Mutating an antibody Fv against an actinomycete ferredoxin

Target, a ferredoxin from Actinomycetes: MEGEPGVPVAGGAAGEVLAVRVGLVPGVCEGHAQCYVVDPDLFPLDDDGYSGVGPDRPVPPGEEATAELGVSACPVRALQVLP

Starting Fv: VH: QVQLQESGPGLVKPSETLSLTCTVSGGSVSDKRAIWGWIRQPPGKGLEWIGSIIAIGVAYYNPSLKSRVTISVDTSKNQFSLKMNSMTAADTAVYYCARTEVRLDFDYGRSPIRYLGYWGQGTLVTVSS VL: QSALTQPPSVSGAPGQRVAISCTGSSANIGFSNHVHWYQQLPRTAPKLLIYGGSKRPSGVPDRFSGSQSGTSASLVITGLQPEDEADYFCQSNPGEDLSTVFGTGTKVTVL

Modelled complex:
Amino acid sequence: MEGEPGVPVAGGAAGEVLAVRVGLVPGVCEGHAQCYVVDPDLFPLDDDGYSGVGPDRPVPPGEEATAELGVSACPVRALQVLP
Amino acid sequence: QVQLQESGPGLVKPSETLSLTCTVSGGSVSDKRAIWGWIRQPPGKGLEWIGSIIAIGVAYYNPSLKSRVTISVDTSKNQFSLKMNSMTAADTAVYYCARTEVRLDFDYGRSPIRYLGYWGQGTLVTVSS
Amino acid sequence: QSALTQPPSVSGAPGQRVAISCTGSSANIGFSNHVHWYQQLPRTAPKLLIYGGSKRPSGVPDRFSGSQSGTSASLVITGLQPEDEADYFCQSNPGEDLSTVFGTGTKVTVL
């Protein structure tokens, strides 16, 4: 029984993986690195230590909880989960 | 397993620059998840964080020391380094390099868990004429 | 530089319980800031003892426990042993960058 990779066949909770995206709130980032510490691949920094996430960045399937944690860890709320 | 070893001079003259190097083995200084740090301890006294650096070369410093401290990474040698200008007798201390470990806490509103999981043995630096 | 405050010393006989406090401002210790503890045996580097307020790394005896509430944290040693004679430091990560602060340190003496 081959389902999609990473989806349990035997009736695990339906993993409705909604597409989650994150983005910078314009003009807010102060270079505090807290989201980078949560996940440096989801929340990269530029060479000056400011967020390199950009305005709209897709979150890979399976990383949704980590992405939400990174957004919530930002002390100045420079990041947001996008609809 | 990650191991850290400090190297550099044990004696520095007043007003000169301290230069220390930490050699990393059993892991990579280029690990994006690692935070590399320097801490010092004057004899008989407490611990003071000097600064930290991440793999892309961005450094963060104790505000009280920031004006005279530079931390850098050399990926080709798997090392990171400390330079501290204008040394005085008050800077006599054991200097440690360390690696911060990060654990995630999914309890809403908490910061990432960050602690110093790996320490070098320390090297005594004496500032004396 | 700001530090977390600890008593300078505590003592106990073998088998007894000692507790070490670590107090700070709400910027240094609070719901969002975890406190970690290190043991420093004489002439050695600090070693992680407790992280995340109360979690014990592998190899640390369960007679060491930590707790955190409000702007305070506590390290408790039960069944005090002679080898527990050391300096103990708390640590937190205040502020919004990668800042790190240590407590003032507590010497534990085993009588």

The site combined a nonpolar helical surface on the target (Y36, V37, V38, A65, L69) with neighbouring loops, which carried H32, P75 and the acidic D39 and D41. The heavy chain (HC) covered much of the nonpolar surface with CDR-H3, met the acidic pair with CDR-H1, and reached target A33, Y36, L45 and G49 with CDR-H2. The light chain (LC) placed CDR-L3 against target H32, Q34 and P75. Binder residues are labelled HC or LC and numbered sequentially along each chain.

Nothing was assayed: all structures and effects on binding were computed. Each design was made from the best one so far, called the template, and compared with it.

Design 1. The predicted affinity of the HC P112I variant came out far ahead of the starting Fv. In CDR-H3, the proline had rested on target V37 and V38, whereas isoleucine lay against Q34 and V38. Elsewhere, HC R110 gained a salt bridge to target E68, and LC D97 gained hydrogen bonds to target H32. Replacing proline frees the backbone, so the loop may have settled into a better fit while keeping a nonpolar side chain on the helix. This design became the template.

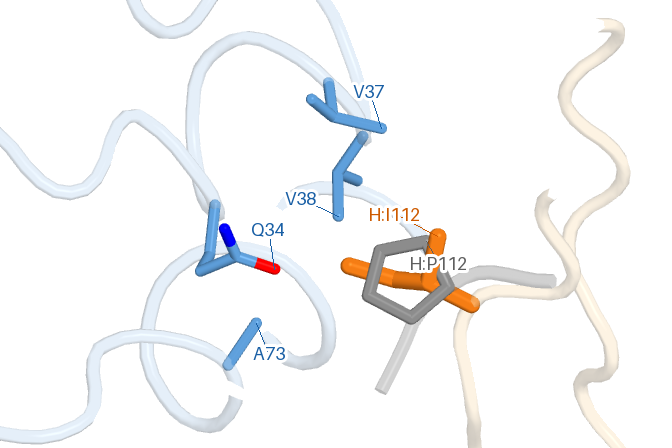
HC P112I beside target Q34, V37, V38 and A73, with the old side chain in gray, the new one in orange and target residues in blue. Throughout, dashed lines are the polar contacts of just the one model drawn; the text counts only contacts that most of the models share.

Design 2. In modelled binding, the HC R110K variant was essentially unchanged. The CDR-H3 arginine had paired with target E68, while the shorter lysine only grazed E68 and L69. Losing the salt bridge cost little, which suggested that it had not been the main source of the preceding gain. The template was kept.

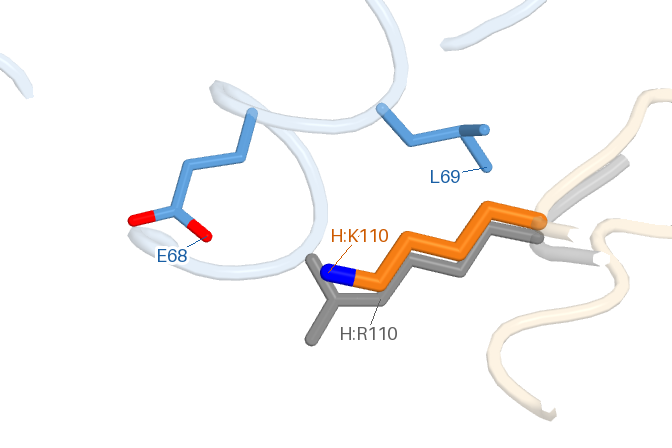
HC R110K beside target E68 and L69.

Design 3. Compared with the template, the binder carrying LC P94S and LC E96Y showed a gain in predicted affinity. Within CDR-L3, the proline had made no lasting contact, and serine merely brushed target Q34. The glutamate had lain against target H32, while tyrosine covered both H32 and P75. An aromatic ring suits histidine and proline surfaces, but removing the binder's proline could also have relaxed the loop, so the credit could not be divided. Both mutations entered the template.

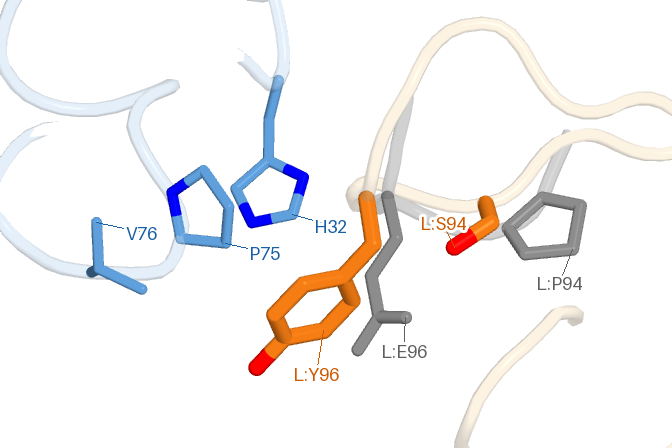
LC E96Y and LC P94S with target H32, P75 and V76.

Design 4. In the LC G95S variant, predicted recognition of the target was intact. This CDR-L3 glycine had skimmed target H32, Q34 and P75, and serine stayed just as lightly against Q34 and P75. LC Y96 gained a hydrogen bond to target E30, and LC D97 settled against target H32, without evident net benefit. The mutation was not carried forward.

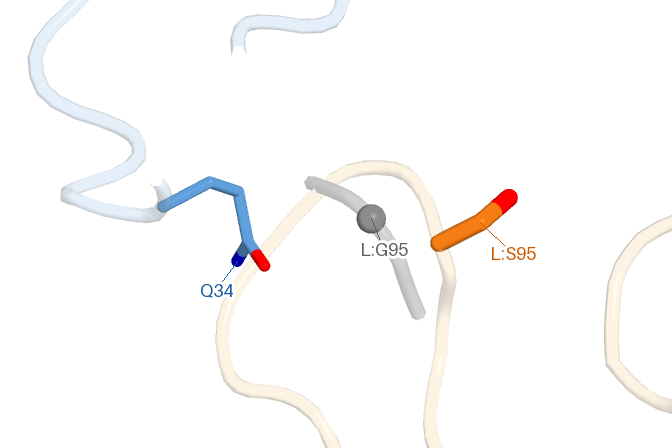
LC G95S beside target Q34.

Design 5. The binder with HC Y60F was a weaker predicted hit than the template. The CDR-H2 tyrosine had rested on target A33, and phenylalanine touched both H32 and A33. LC D97 gained packing on target H32 and LC L98 on target V37, while HC R114 lost its contact with V37. The tyrosine hydroxyl therefore seemed useful, although it had shown no hydrogen bond to the target and the contacts gave no clear reason. Tyrosine was retained.

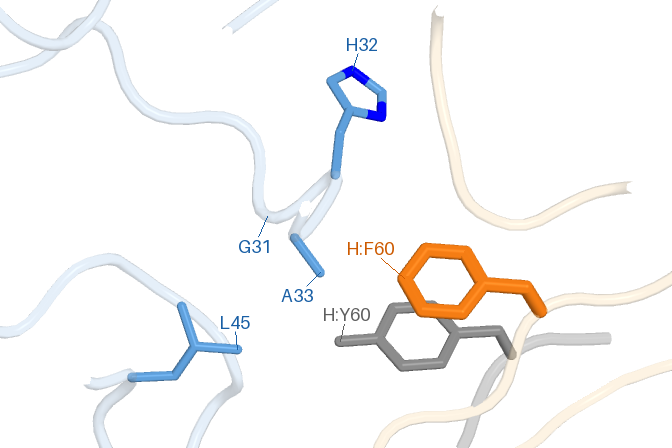
HC Y60F among target G31, H32, A33 and L45.

Design 6. With HC Y60F and LC G95S together, computed affinity came out behind the template. Phenylalanine again added target H32 to the A33 contact, and serine lightly touched target Q34, A73 and P75. LC Y96 gained hydrogen bonds to target E30 and H32, and LC D97 packed against H32. The single variants pointed to HC Y60F as the likely cause, and the added bonds did not rescue it. Neither mutation was kept.

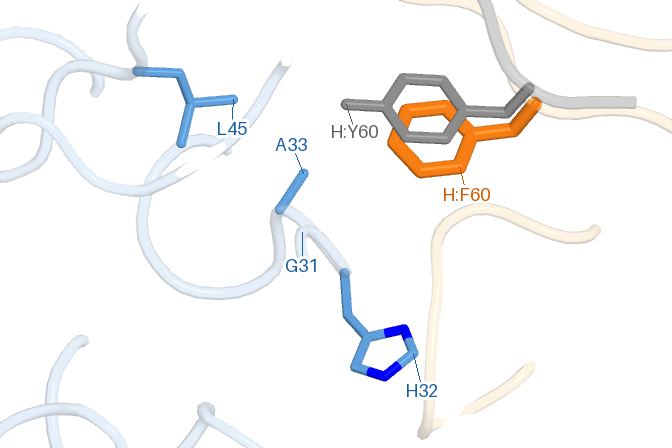
HC Y60F with target G31, H32, A33 and L45 nearby.

Design 7. The variant with HC K32W and HC R114N was severely impaired in predicted binding. The CDR-H1 lysine had made a salt bridge to target D41, a backbone hydrogen bond with Y36 and a contact with P40. The CDR-H3 arginine had leaned on target V37. The variant could not be placed reliably, so its contacts were unknown. Removing positive charges near an acidic target, or adding a bulky indole, could have explained the loss, but neither mutation was tested alone. Both were discarded.

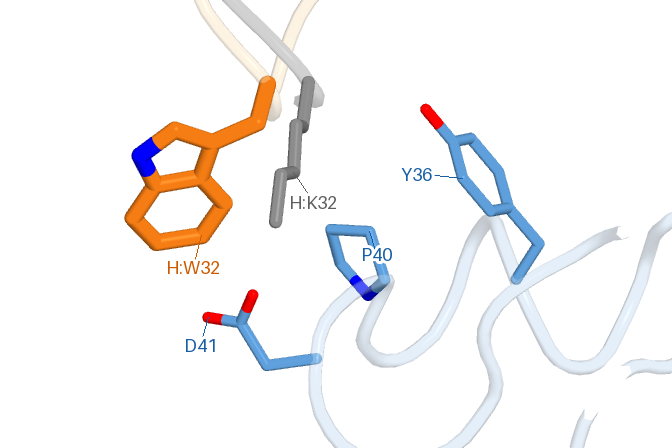
HC K32W, overlaid on the template's pose, with target Y36, P40 and D41.

Design 8. Relative to the template, the binder carrying HC V58I showed no real change in predicted affinity. In CDR-H2, valine had touched target G49, and the larger isoleucine also reached D48. This acidic loop probably offered little nonpolar surface to reward an extra carbon. Valine stayed.

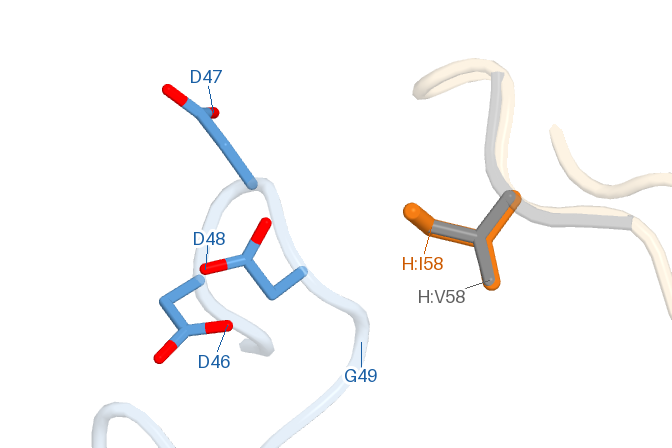
HC V58I beside target D46, D47, D48 and G49.

Design 9. In the variant with HC Y60L and HC I112L, modelled recognition of the target was far poorer. The tyrosine had sat on target A33 and the isoleucine on target V38, but no dependable arrangement emerged for the leucines. One mutation removed an aromatic ring and its hydroxyl, and the other moved a side-chain branch point. Either or both could have spoiled the fit despite leucine's hydrophobicity. The template stood.

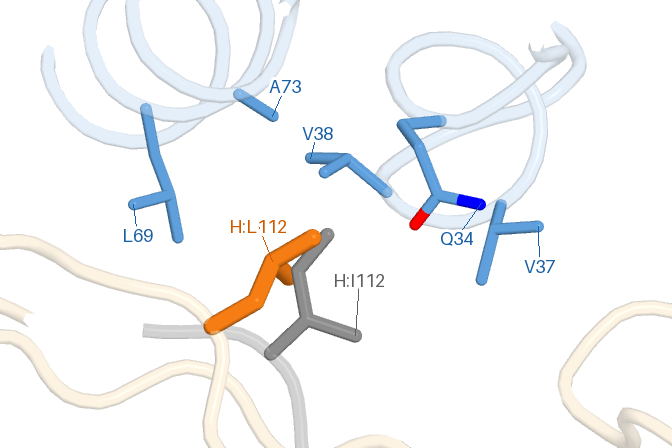
HC I112L with target Q34, V37, V38, L69 and A73.

Design 10. The binder with HC R110P was predicted to be a hit comparable to the template. Proline gave up the salt bridge to target E68 and rested on L69. HC I112 also reached target L69, and LC Y96 gained hydrogen bonds to target E30 and H32. These contacts may have compensated, although the lysine variant had already suggested that the bridge was dispensable. Arginine was retained.

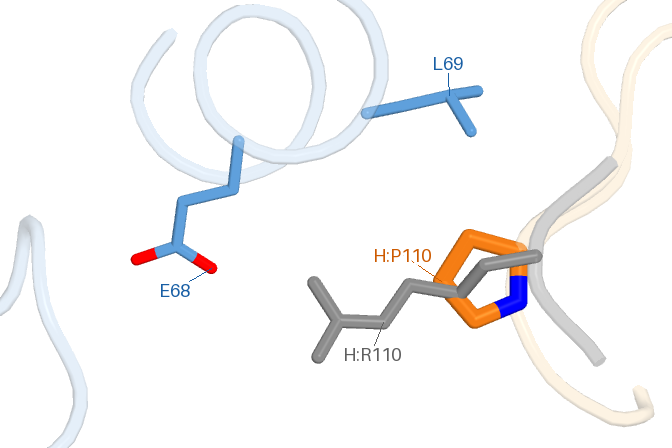
HC R110P beside target E68 and L69.

Design 11. The computed affinity of the HC G117A variant came out about even with the template. Neither residue made lasting contact with the target from this position near the end of CDR-H3. HC I112 gained contacts with target Q34 and V37, while HC R114 left V37. The added methyl group was apparently accommodated by a small redistribution of packing. It was not adopted.

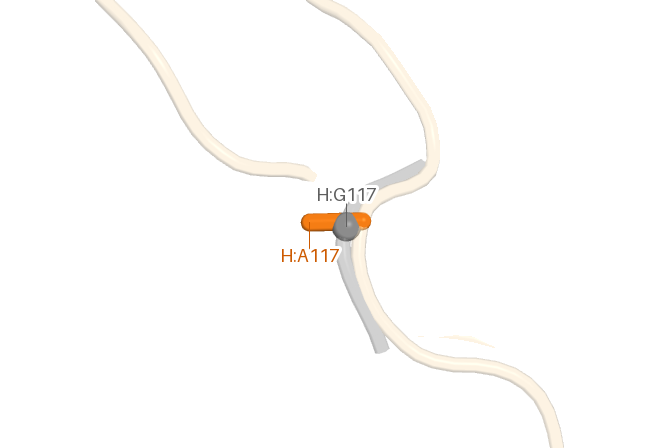
HC G117A, with no target residue close enough to be drawn.

Design 12. In predicted binding, the HC I112P variant was greatly impaired. Isoleucine had lain against target V38, and with the original proline restored, the model found no reliable placement. This reversal agreed with design 1 and supported the inference that CDR-H3 benefited from isoleucine's shape, its freer backbone, or both. Isoleucine remained in the template.

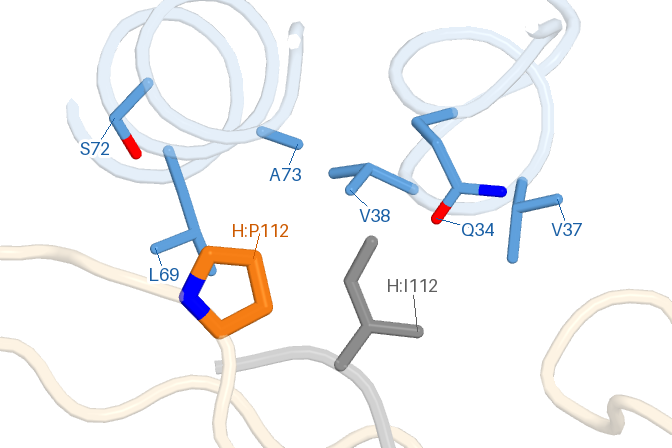
HC I112P with target Q34, V37, V38, L69, S72 and A73.

Design 13. Compared with the template, the binder carrying LC G95L showed no appreciable change in computed affinity. Glycine had made glancing contact with target H32, Q34 and P75, and leucine did no more with Q34, A73 and P75. As with serine, the position seemed to have room for a side chain but little use for one. Glycine was kept.

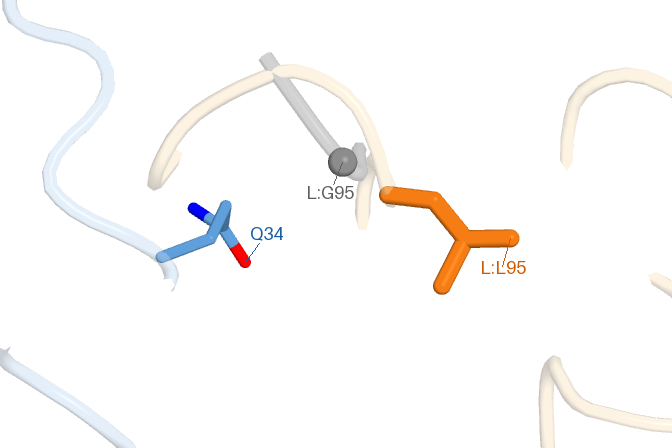
LC G95L beside target Q34.

Design 14. In the variant with HC V58I and HC R103L, predicted recognition of the target was intact. Isoleucine again extended the contact with target G49 to D48. At HC position 103 in CDR-H3, neither arginine nor leucine engaged the target steadily, which probably explained why this charge could be spared. Neither mutation was carried forward.

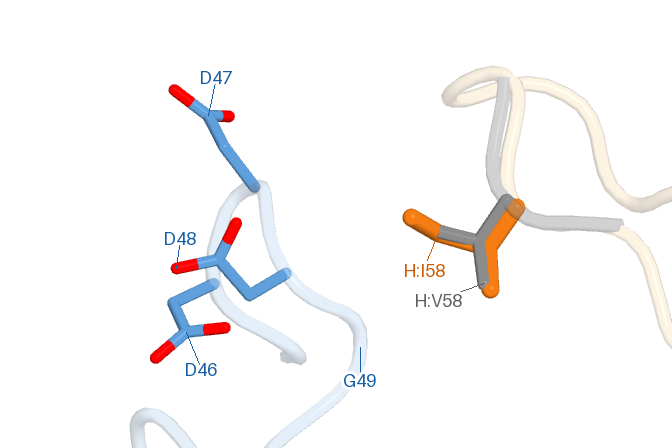
HC V58I alongside target D46, D47, D48 and G49.

Design 15. The binder with HC L104F and LC S94G was a weaker predicted hit than the template. The CDR-H3 leucine had spanned target V38 and L69, and phenylalanine added V37. In CDR-L3, glycine grazed target Q34 as serine had. The ring may have crowded the helices, or glycine may have loosened its loop, but the contacts did not settle the cause. Both mutations were set aside.

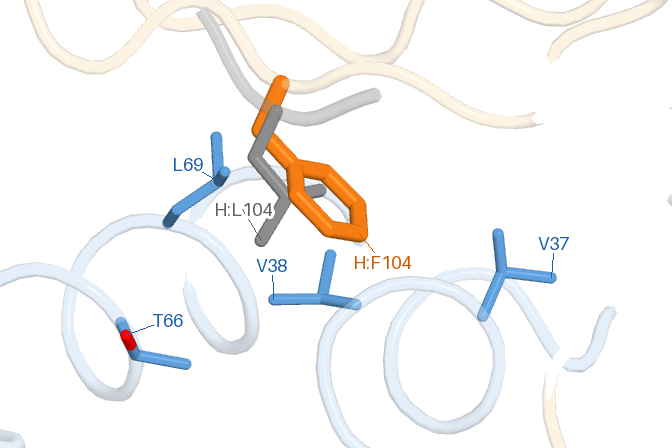
HC L104F among target V37, V38, T66 and L69.

The best overall was design 3, carrying HC P112I, LC P94S and LC E96Y. It was predicted to bind far better than the starting Fv, and its interface was modelled with confidence.

Final Fv: VH: QVQLQESGPGLVKPSETLSLTCTVSGGSVSDKRAIWGWIRQPPGKGLEWIGSIIAIGVAYYNPSLKSRVTISVDTSKNQFSLKMNSMTAADTAVYYCARTEVRLDFDYGRSIIRYLGYWGQGTLVTVSS VL: QSALTQPPSVSGAPGQRVAISCTGSSANIGFSNHVHWYQQLPRTAPKLLIYGGSKRPSGVPDRFSGSQSGTSASLVITGLQPEDEADYFCQSNSGYDLSTVFGTGTKVTVL

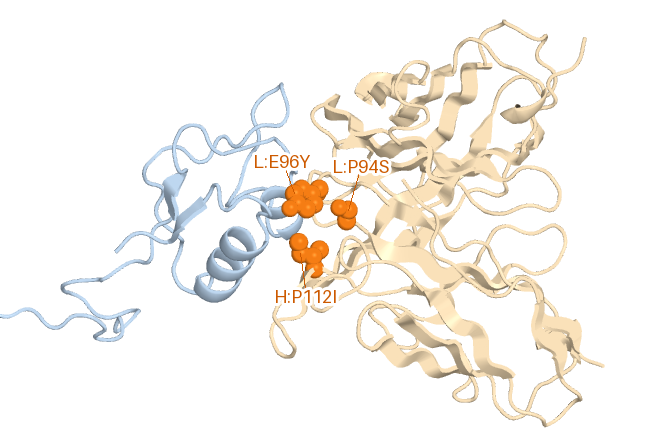
The final complex, with the target in pale blue, the binder in pale orange and the side chains changed from the start as orange spheres.

The predictions favored a binder that covered the target's helical surface at V37, V38, A65 and L69 with nonpolar side chains, here HC V102, L104, F106 and I112. The clearest preference was for isoleucine over proline at HC 112, and tyrosine was preferred to phenylalanine at HC 60. In CDR-L3, LC S94 and Y96 were favored as a pair, with the ring against target H32 and P75 and the neighbouring LC D97 hydrogen-bonded to target H32 and Q34. Basic HC K32 and R33 matched target D41 and D39, although their individual contributions were not isolated.

Besides HC I112P and HC Y60F, the predictions argued against HC K32W with HC R114N, HC Y60L with HC I112L, and HC L104F with LC S94G, each as a pair. The mutations tried at HC 58, 103, 110 and 117 and at LC 95 were tolerated without gain. Extra contacts alone did not ensure better predicted binding, which appeared to depend more on side-chain shape and loop fit.